Nanobody design against a tetrahydropterin synthase

The target was bacterial 6-carboxy-5,6,7,8-tetrahydropterin synthase.

Target sequence: MWIISKEFRFDAAHKLPHHDGKCQRLHGHSFVGKVSIKSDSLKSEGSQVGMVLDYGIIKKYLEPMRDRYLDHHYLNESTGLENPTSEELARWIFNYLKQDGLEGLYSVEIQETCTSSCIYFGEDEA

Starting nanobody, numbered sequentially along the chain: QVQLVESGGGLVQPGRSLRLSCAASGYSIEDYPMAWYRQAPGKQRELVASINGDSHTRYADSVKGRFTISRDNGKNTVYLQMNSLKPEDTAVYYCNVNAATYWGQGTQVTVSS

A model of the two together, with the target as the first chain:
Amino acid sequence: MWIISKEFRFDAAHKLPHHDGKCQRLHGHSFVGKVSIKSDSLKSEGSQVGMVLDYGIIKKYLEPMRDRYLDHHYLNESTGLENPTSEELARWIFNYLKQDGLEGLYSVEIQETCTSSCIYFGEDEA
Amino acid sequence: QVQLVESGGGLVQPGRSLRLSCAASGYSIEDYPMAWYRQAPGKQRELVASINGDSHTRYADSVKGRFTISRDNGKNTVYLQMNSLKPEDTAVYYCNVNAATYWGQGTQVTVSS
């Protein structure tokens, strides 16, 4: 079994309207995301032989989503999420990429700060 | 108050067609990803088809060439055209909007002789 990962970064603002502290007001972060792909096998032929998935393919899924919805955006409006916590963002990104056809997507991790993170594994992961 | 209402399900014979609709209210679909999922009894829910904000479409291998997802932003509605239906397509079909943020109630599709 293999897991490969690709990091991506975005600077974005958000509000957390149900928070009982400063996060209710508009504020921003430099977020670090990480997508992980899982496979029990490597490609047996073609240009990806010996790989789980080419990192360039992962990048092709990430960059349009990142640019359209995440980087330099106000996340509440751009993603349409009422309360874009790290957990909600991780789930949103996971579902977006899965629905967009990213093969073998295993998890999405979001670091809102350098000391904390949230990892979402999708529904029905046991 | 976001509502998604699926319609167009029913009982049909194999080889026939159905068109599912998912009408959204309280929420504009134009910029957001949309998808159809299905769940057969005793099985996990599975992705059938998706269309993203740039109108790029994807399909499960089991439905490629038979099913077509589309949307009409003017009617705030997403569609699933299902051709050449097979008994294996029998399931409750759910739409979702905005990367699974909002879900419909589901519409039953039964394909049986």

All structures and outcomes here came from computed predictions, not from measurements of binding.

The first variant changed the binder by P33I in CDR1 and G53D in CDR2, and it was strongly disfavored by the calculation. P33 had rested against target Y96, while G53 lay at the fringe of target R68, Y69 and Y96. The variant could not be placed reliably, so no new contacts explained the loss. The starting design remained the incumbent.

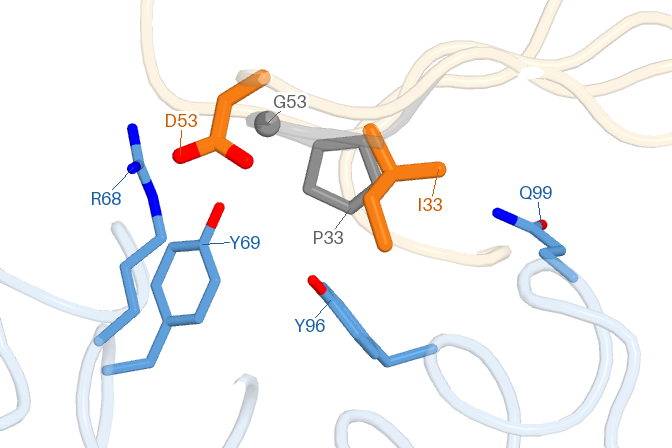
P33I and G53D laid onto the earlier pose, with old side chains gray, new ones orange, and target R68, Y69, Y96 and Q99 blue. Only one of the repeated predictions is pictured each time, with dashes for its possible hydrogen bonds; a bond that most other predictions lack is treated as absent in the text.

The CDR3 changes N98E and A99N were expected to reduce affinity greatly. N98 had hydrogen-bonded to the target's W92 and T79 backbone, and A99 had nestled against target W92, N95 and Y96. No dependable binding mode emerged. Larger, charged or polar groups may have suited this aromatic patch poorly.

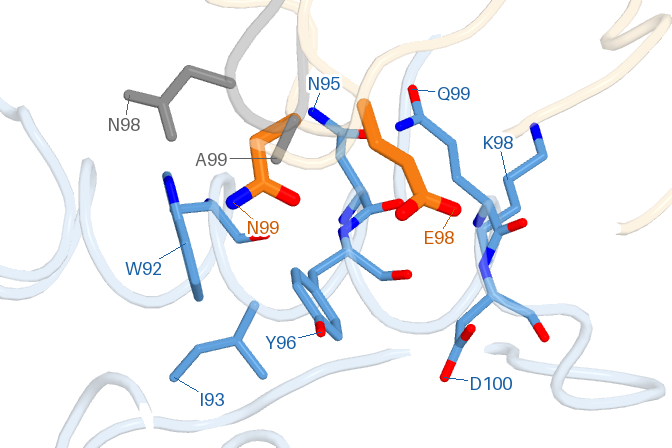
N98E and A99N laid onto the earlier pose, near target W92, N95 and Y96.

Combining P33L, N52D, A99L and T101S gave a variant that the calculation strongly disfavored. N52 had hydrogen-bonded to target D100, and T101 had only grazed target L81 and W92. Aspartate might have repelled D100, and the leucines might have crowded target Y96, but the modelled complex was too uncertain to tell.

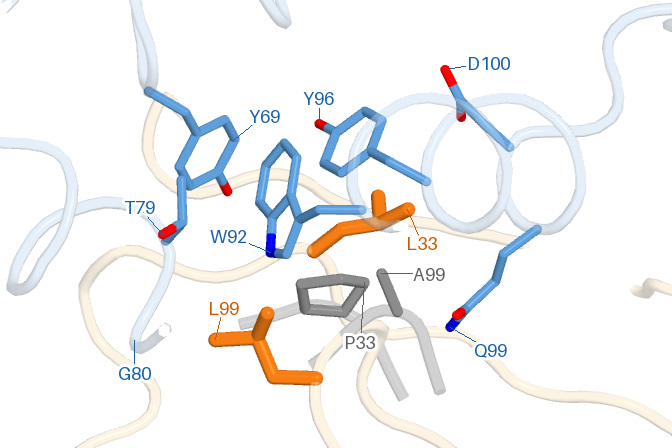
P33L and A99L with target Y69, W92, Y96 and Q99.

D54L and R58N, both in CDR2, were expected to enhance affinity. Position 54 traded a salt bridge to target R68 for packing against target P64 and R68, whose carbon segments can suit leucine. R58 had lain against target D100 and G101; the shorter N58 stayed on D100 and hydrogen-bonded to the target's Q99 backbone. Binder N52 and the G53 backbone gained hydrogen bonds to target Y96 and Y69 respectively, although binder N96 lost its bond to target Q99. This variant became the incumbent.

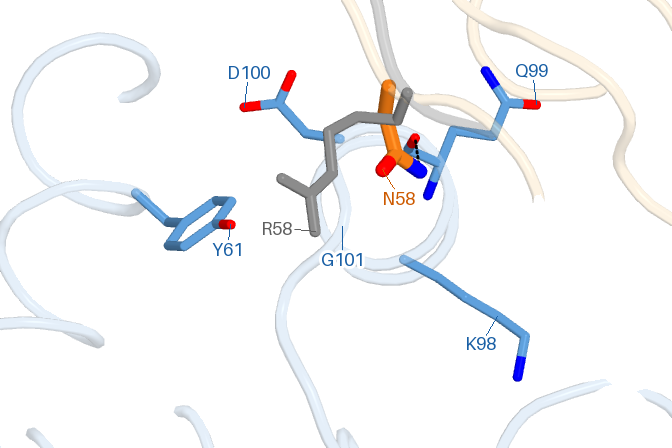
R58N with target Q99, D100 and G101.

The next variant carried Y27T, D31M, Y32Q and H56R, and was disfavored by the calculation. Methionine still touched target R68 but could not keep the salt bridge. Y32 had covered target T79 and G80 and hydrogen-bonded to the target's E77 backbone, whereas glutamine only skimmed that surface. Position 27 lost a marginal contact, and the hydrogen bonding of binder N98 shifted. R56 replaced a hydrogen bond to target D100 with a salt bridge, apparently too little compensation.

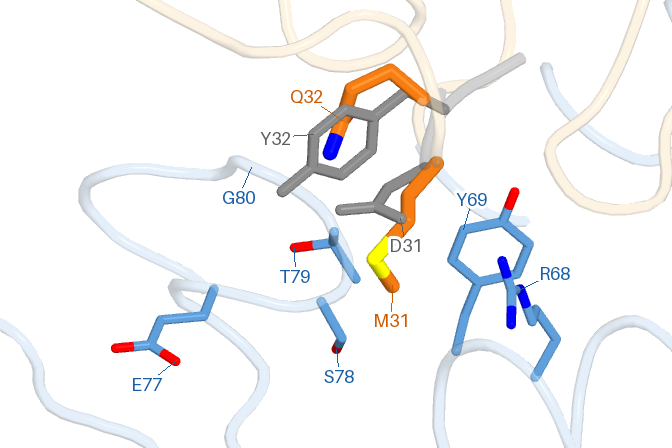
Y32Q and D31M with target R68, Y69, E77, T79 and G80.

Y27H with N58I was expected to reduce affinity. Position 27 stayed peripheral, near target G80. Isoleucine lay against target D100 and G101 but had no amide to bond with the target's Q99 backbone, and binder N52 lost its hydrogen bond to target Y96. These polar losses were a plausible cause.

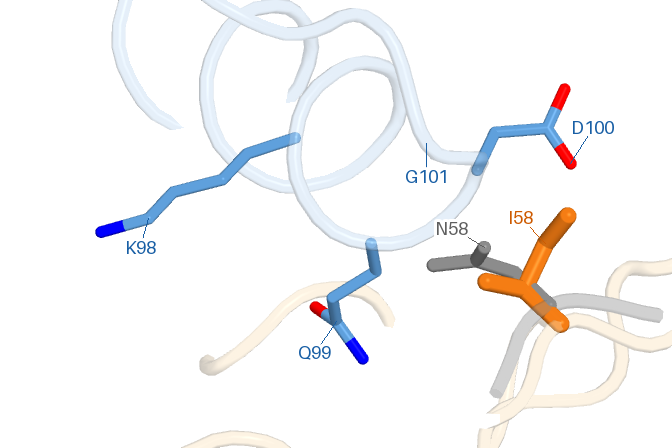
N58I with target Q99, D100 and G101.

P33I and G53D were then combined with H56R and A100G, a set favored by the calculation. I33 extended proline's contact with target Y96 to Q99 and D100. D53 exchanged a backbone hydrogen bond to target Y69 for a salt bridge with target R68, and R56 paired with the charge of target D100, to which histidine had hydrogen-bonded. G100 largely let go of target N95. Binder N52 lost its hydrogen bonds, while binder A35 and N96 engaged target Q99.

The whole set passed into the new incumbent. Since P33I and G53D had fared badly on the starting design, their effect evidently depended on the surrounding sequence. One possibility was that D53 worked better once the neighboring acid, D54, was gone.

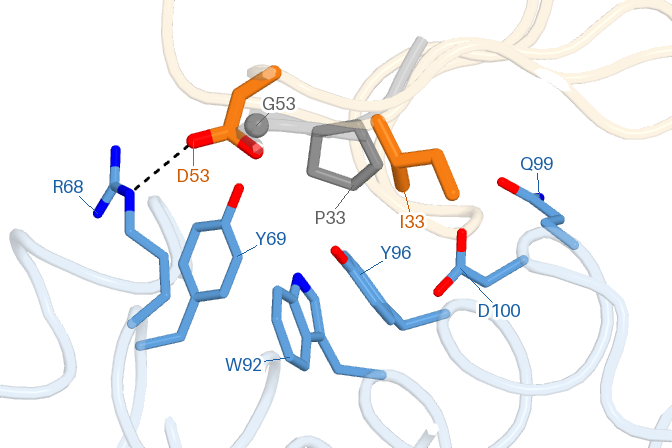
P33I and G53D with target R68, Y96, Q99 and D100.

Y27N, Y32W, I33N and N98G together were expected to reduce affinity sharply. N27 lost the hydrogen bond that Y27 now made to the target's G80 backbone. W32 kept tyrosine's packing, bonding to the backbone of target S78 instead of E77. N33 reached only target Y96, and G98 bonded to target W92 through its backbone but released target T79. Thinner coverage at binder positions 33 and 98 probably contributed.

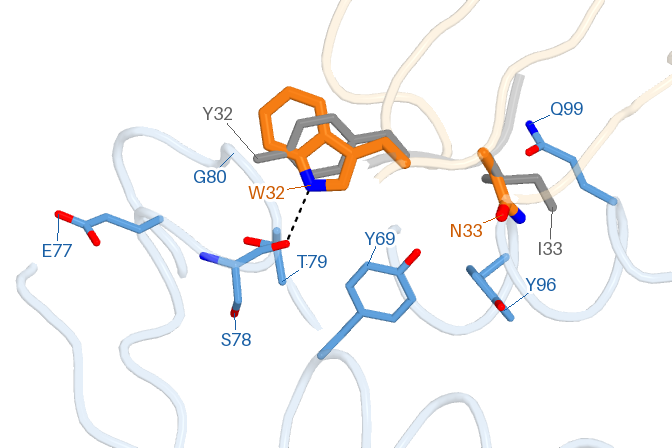
Y32W and I33N with target Y69, S78, T79, G80 and Y96.

A variant with Y32L, S50A, N52E and A99P was heavily disfavored by the calculation. Its placement was unresolved, leaving only chemical inference. Leucine and alanine lacked the hydroxyls with which Y32 and S50 could bond to the target backbone at E77 and Q99. Glutamate brought negative charge near target D100, and proline may have distorted the binder backbone where it had bonded to target N95.

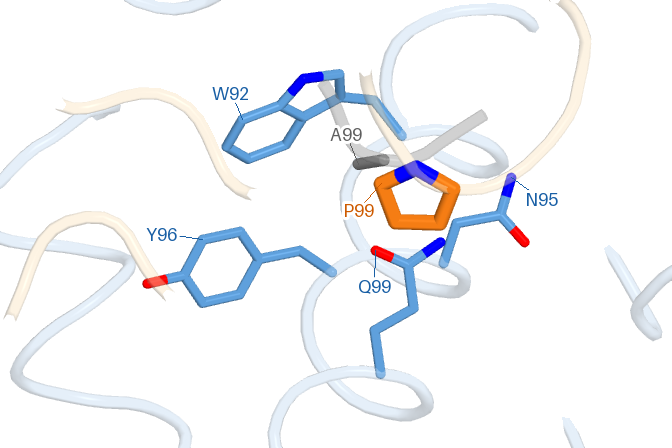
A99P laid onto the earlier pose, beside target W92, N95 and Y96.

With Y32I, R56K, N58H and N96D, the expectation was reduced affinity. K56 preserved the salt bridge to target D100, and D96 still hydrogen-bonded to target Q99. The likelier costs lay at I32, which kept only a faint contact with target Y69, and H58, which moved onto target G101 and lost the bond to the Q99 backbone.

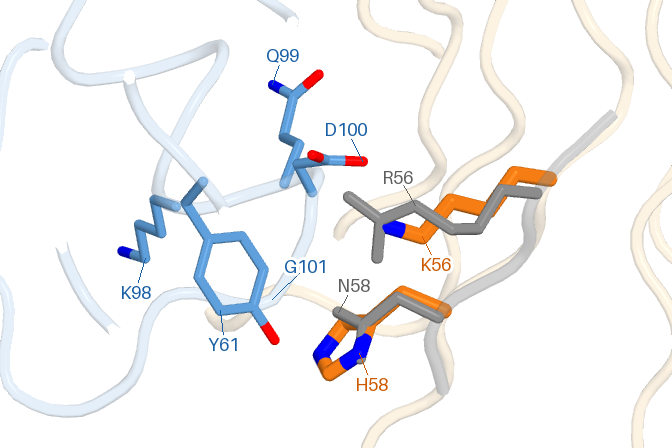
N58H and R56K with target Q99, D100 and G101.

The changes D31E, S50N, N52M and G100R were strongly disfavored by the calculation. In the incumbent, D31 had paired with target R68 and S50 had fitted against target Q99, while N52 and G100 hardly met the target. Every replacement was larger, so crowding was conceivable, but there was no trustworthy structure to check.

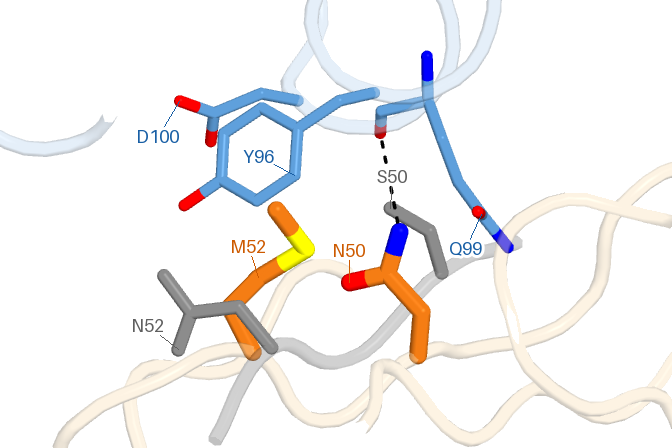
S50N and N52M with target Y96, Q99 and D100.

D31N and S55G were expected to leave affinity essentially unchanged. N31 gave up the salt bridge to target R68 but kept its backbone hydrogen bond to target Y69, and position 55 made no lasting contact in either form. The charge at 31 thus seemed dispensable, perhaps because binder D53 also paired with R68. The incumbent was retained.

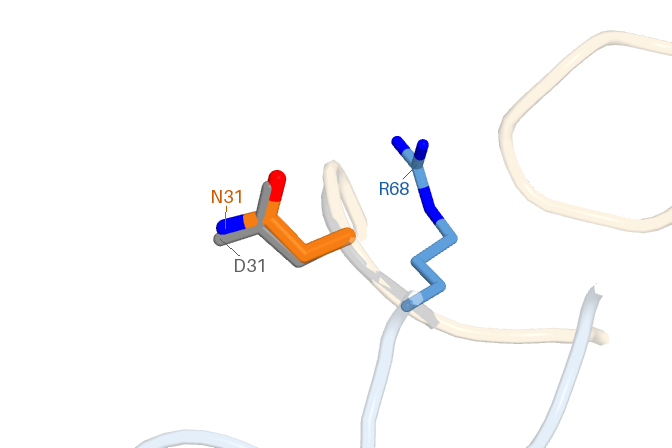
D31N beside target R68.

D31E, I33L, N58A and N96Y made a variant expected to reduce affinity substantially. L33 touched the same target residues as isoleucine, but neither E31 nor binder D53 held a salt bridge to target R68. A58 lost the hydrogen bond to the target's Q99 backbone. The new tyrosine leaned on Q99 and bonded to target N95 instead, and its bulk may have displaced neighboring contacts.

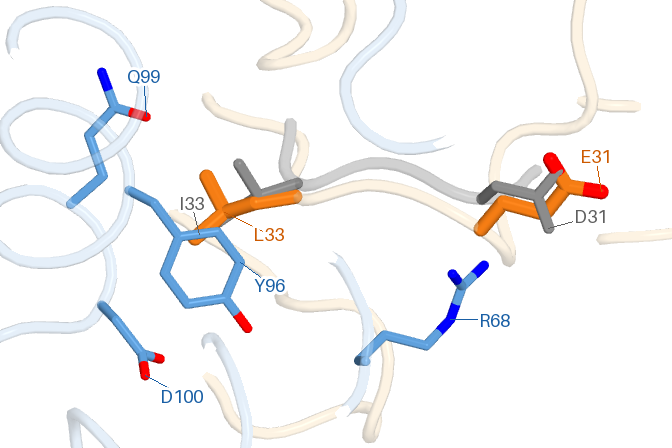
I33L and D31E with target R68, Y96, Q99 and D100.

For I33F, N52R, A99G and G100D, the calculation strongly disfavored the result. I33 and A99 had both lain against target Y96, whereas N52 and G100 were marginal. Phenylalanine may have been too large, and glycine removed alanine's packing methyl group, but without a credible complex neither idea could be confirmed.

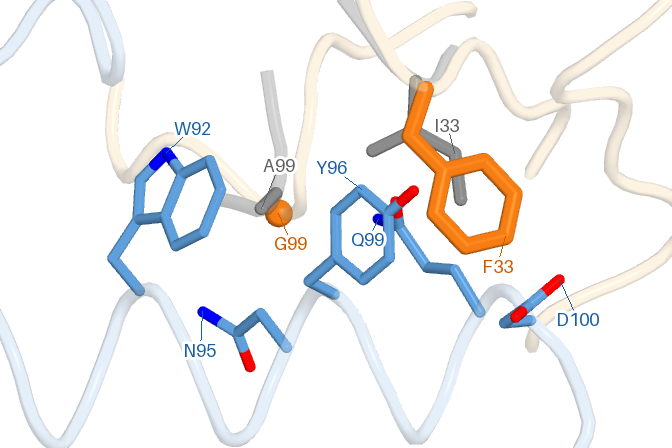
I33F and A99G with target W92, N95, Y96 and Q99.

Y27W, Y32P, R56N and N58S were neither favored nor disfavored by the calculation. These positions lost their hydrogen bonds to the target backbone at G80, E77 and Q99, along with the salt bridge to target D100. New contacts may have compensated: binder I29 met target G80, binder E30 paired with target R68, and binder N52 bonded to D100. The incumbent stayed.

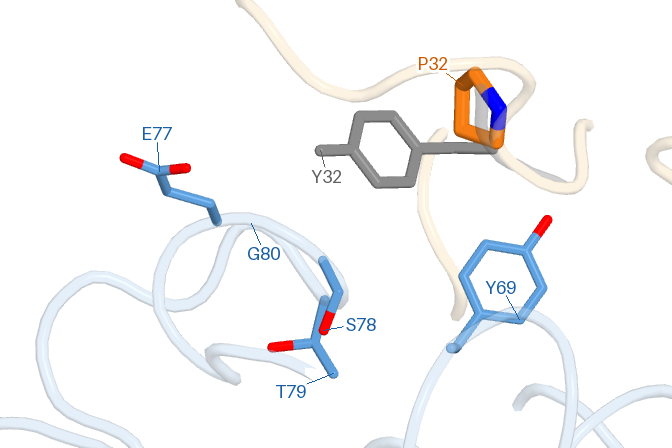
Y32P with target Y69, E77, T79 and G80.

I33Q, D53Y, N96S and A99I were expected to reduce affinity. Q33 added hydrogen bonds to the target's Q99, D100 and Y96 backbone, and Y53 replaced its salt bridge with packing on target P64, R68 and Y69 and a bond to the P64 backbone. However, S96 scarcely reached target Q99, and I99 left the target's W92, N95 and Y96 patch, suggesting that it did not fit there.

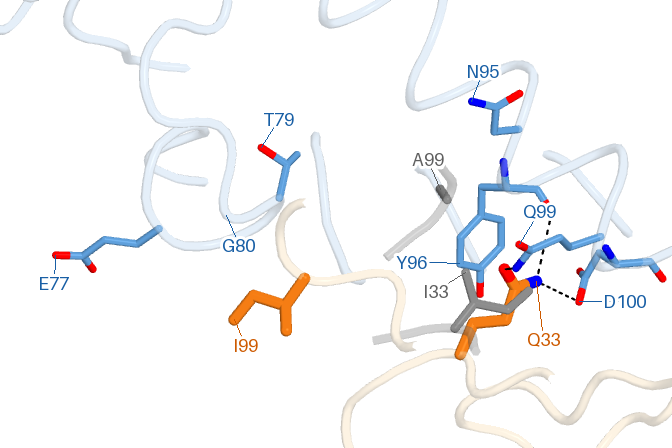
I33Q and A99I with target T79, N95, Y96, Q99 and D100.

The best design overall carried P33I, G53D, D54L, H56R, R58N and A100G. It was strongly favored over the start by the calculation, and its interface was predicted with confidence.

Its sequence: QVQLVESGGGLVQPGRSLRLSCAASGYSIEDYIMAWYRQAPGKQRELVASINDLSRTNYADSVKGRFTISRDNGKNTVYLQMNSLKPEDTAVYYCNVNAGTYWGQGTQVTVSS

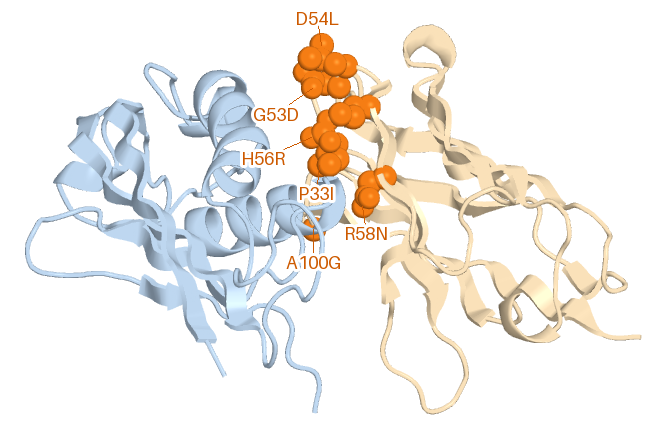
The final complex, with the target pale blue, the binder pale orange and the changed side chains as orange spheres.

The predictions favored a binder that surrounded target Q99, using hydrophobic I33, A35 and L47 for packing and polar Y37, S50, N58 and N96 for hydrogen bonds. Beside target W92, N95 and Y96, they favored an amide at binder position 98 and a small alanine at 99. Complementary charges completed the best design, with binder D53 facing target R68 and binder R56 facing target D100. Binder Y32 covered target Y69, T79 and G80. The charge at binder position 31 could be spared, and Y32, R56 and N58 were replaceable in a variant where other contacts appeared.

The predictions argued against replacing binder S50, N52, N96, N98 or A99, since every variant that did so was disfavored, as were those with leucine, phenylalanine or an amide at 33. Because changes always came in groups, these preferences described combinations rather than isolated residues.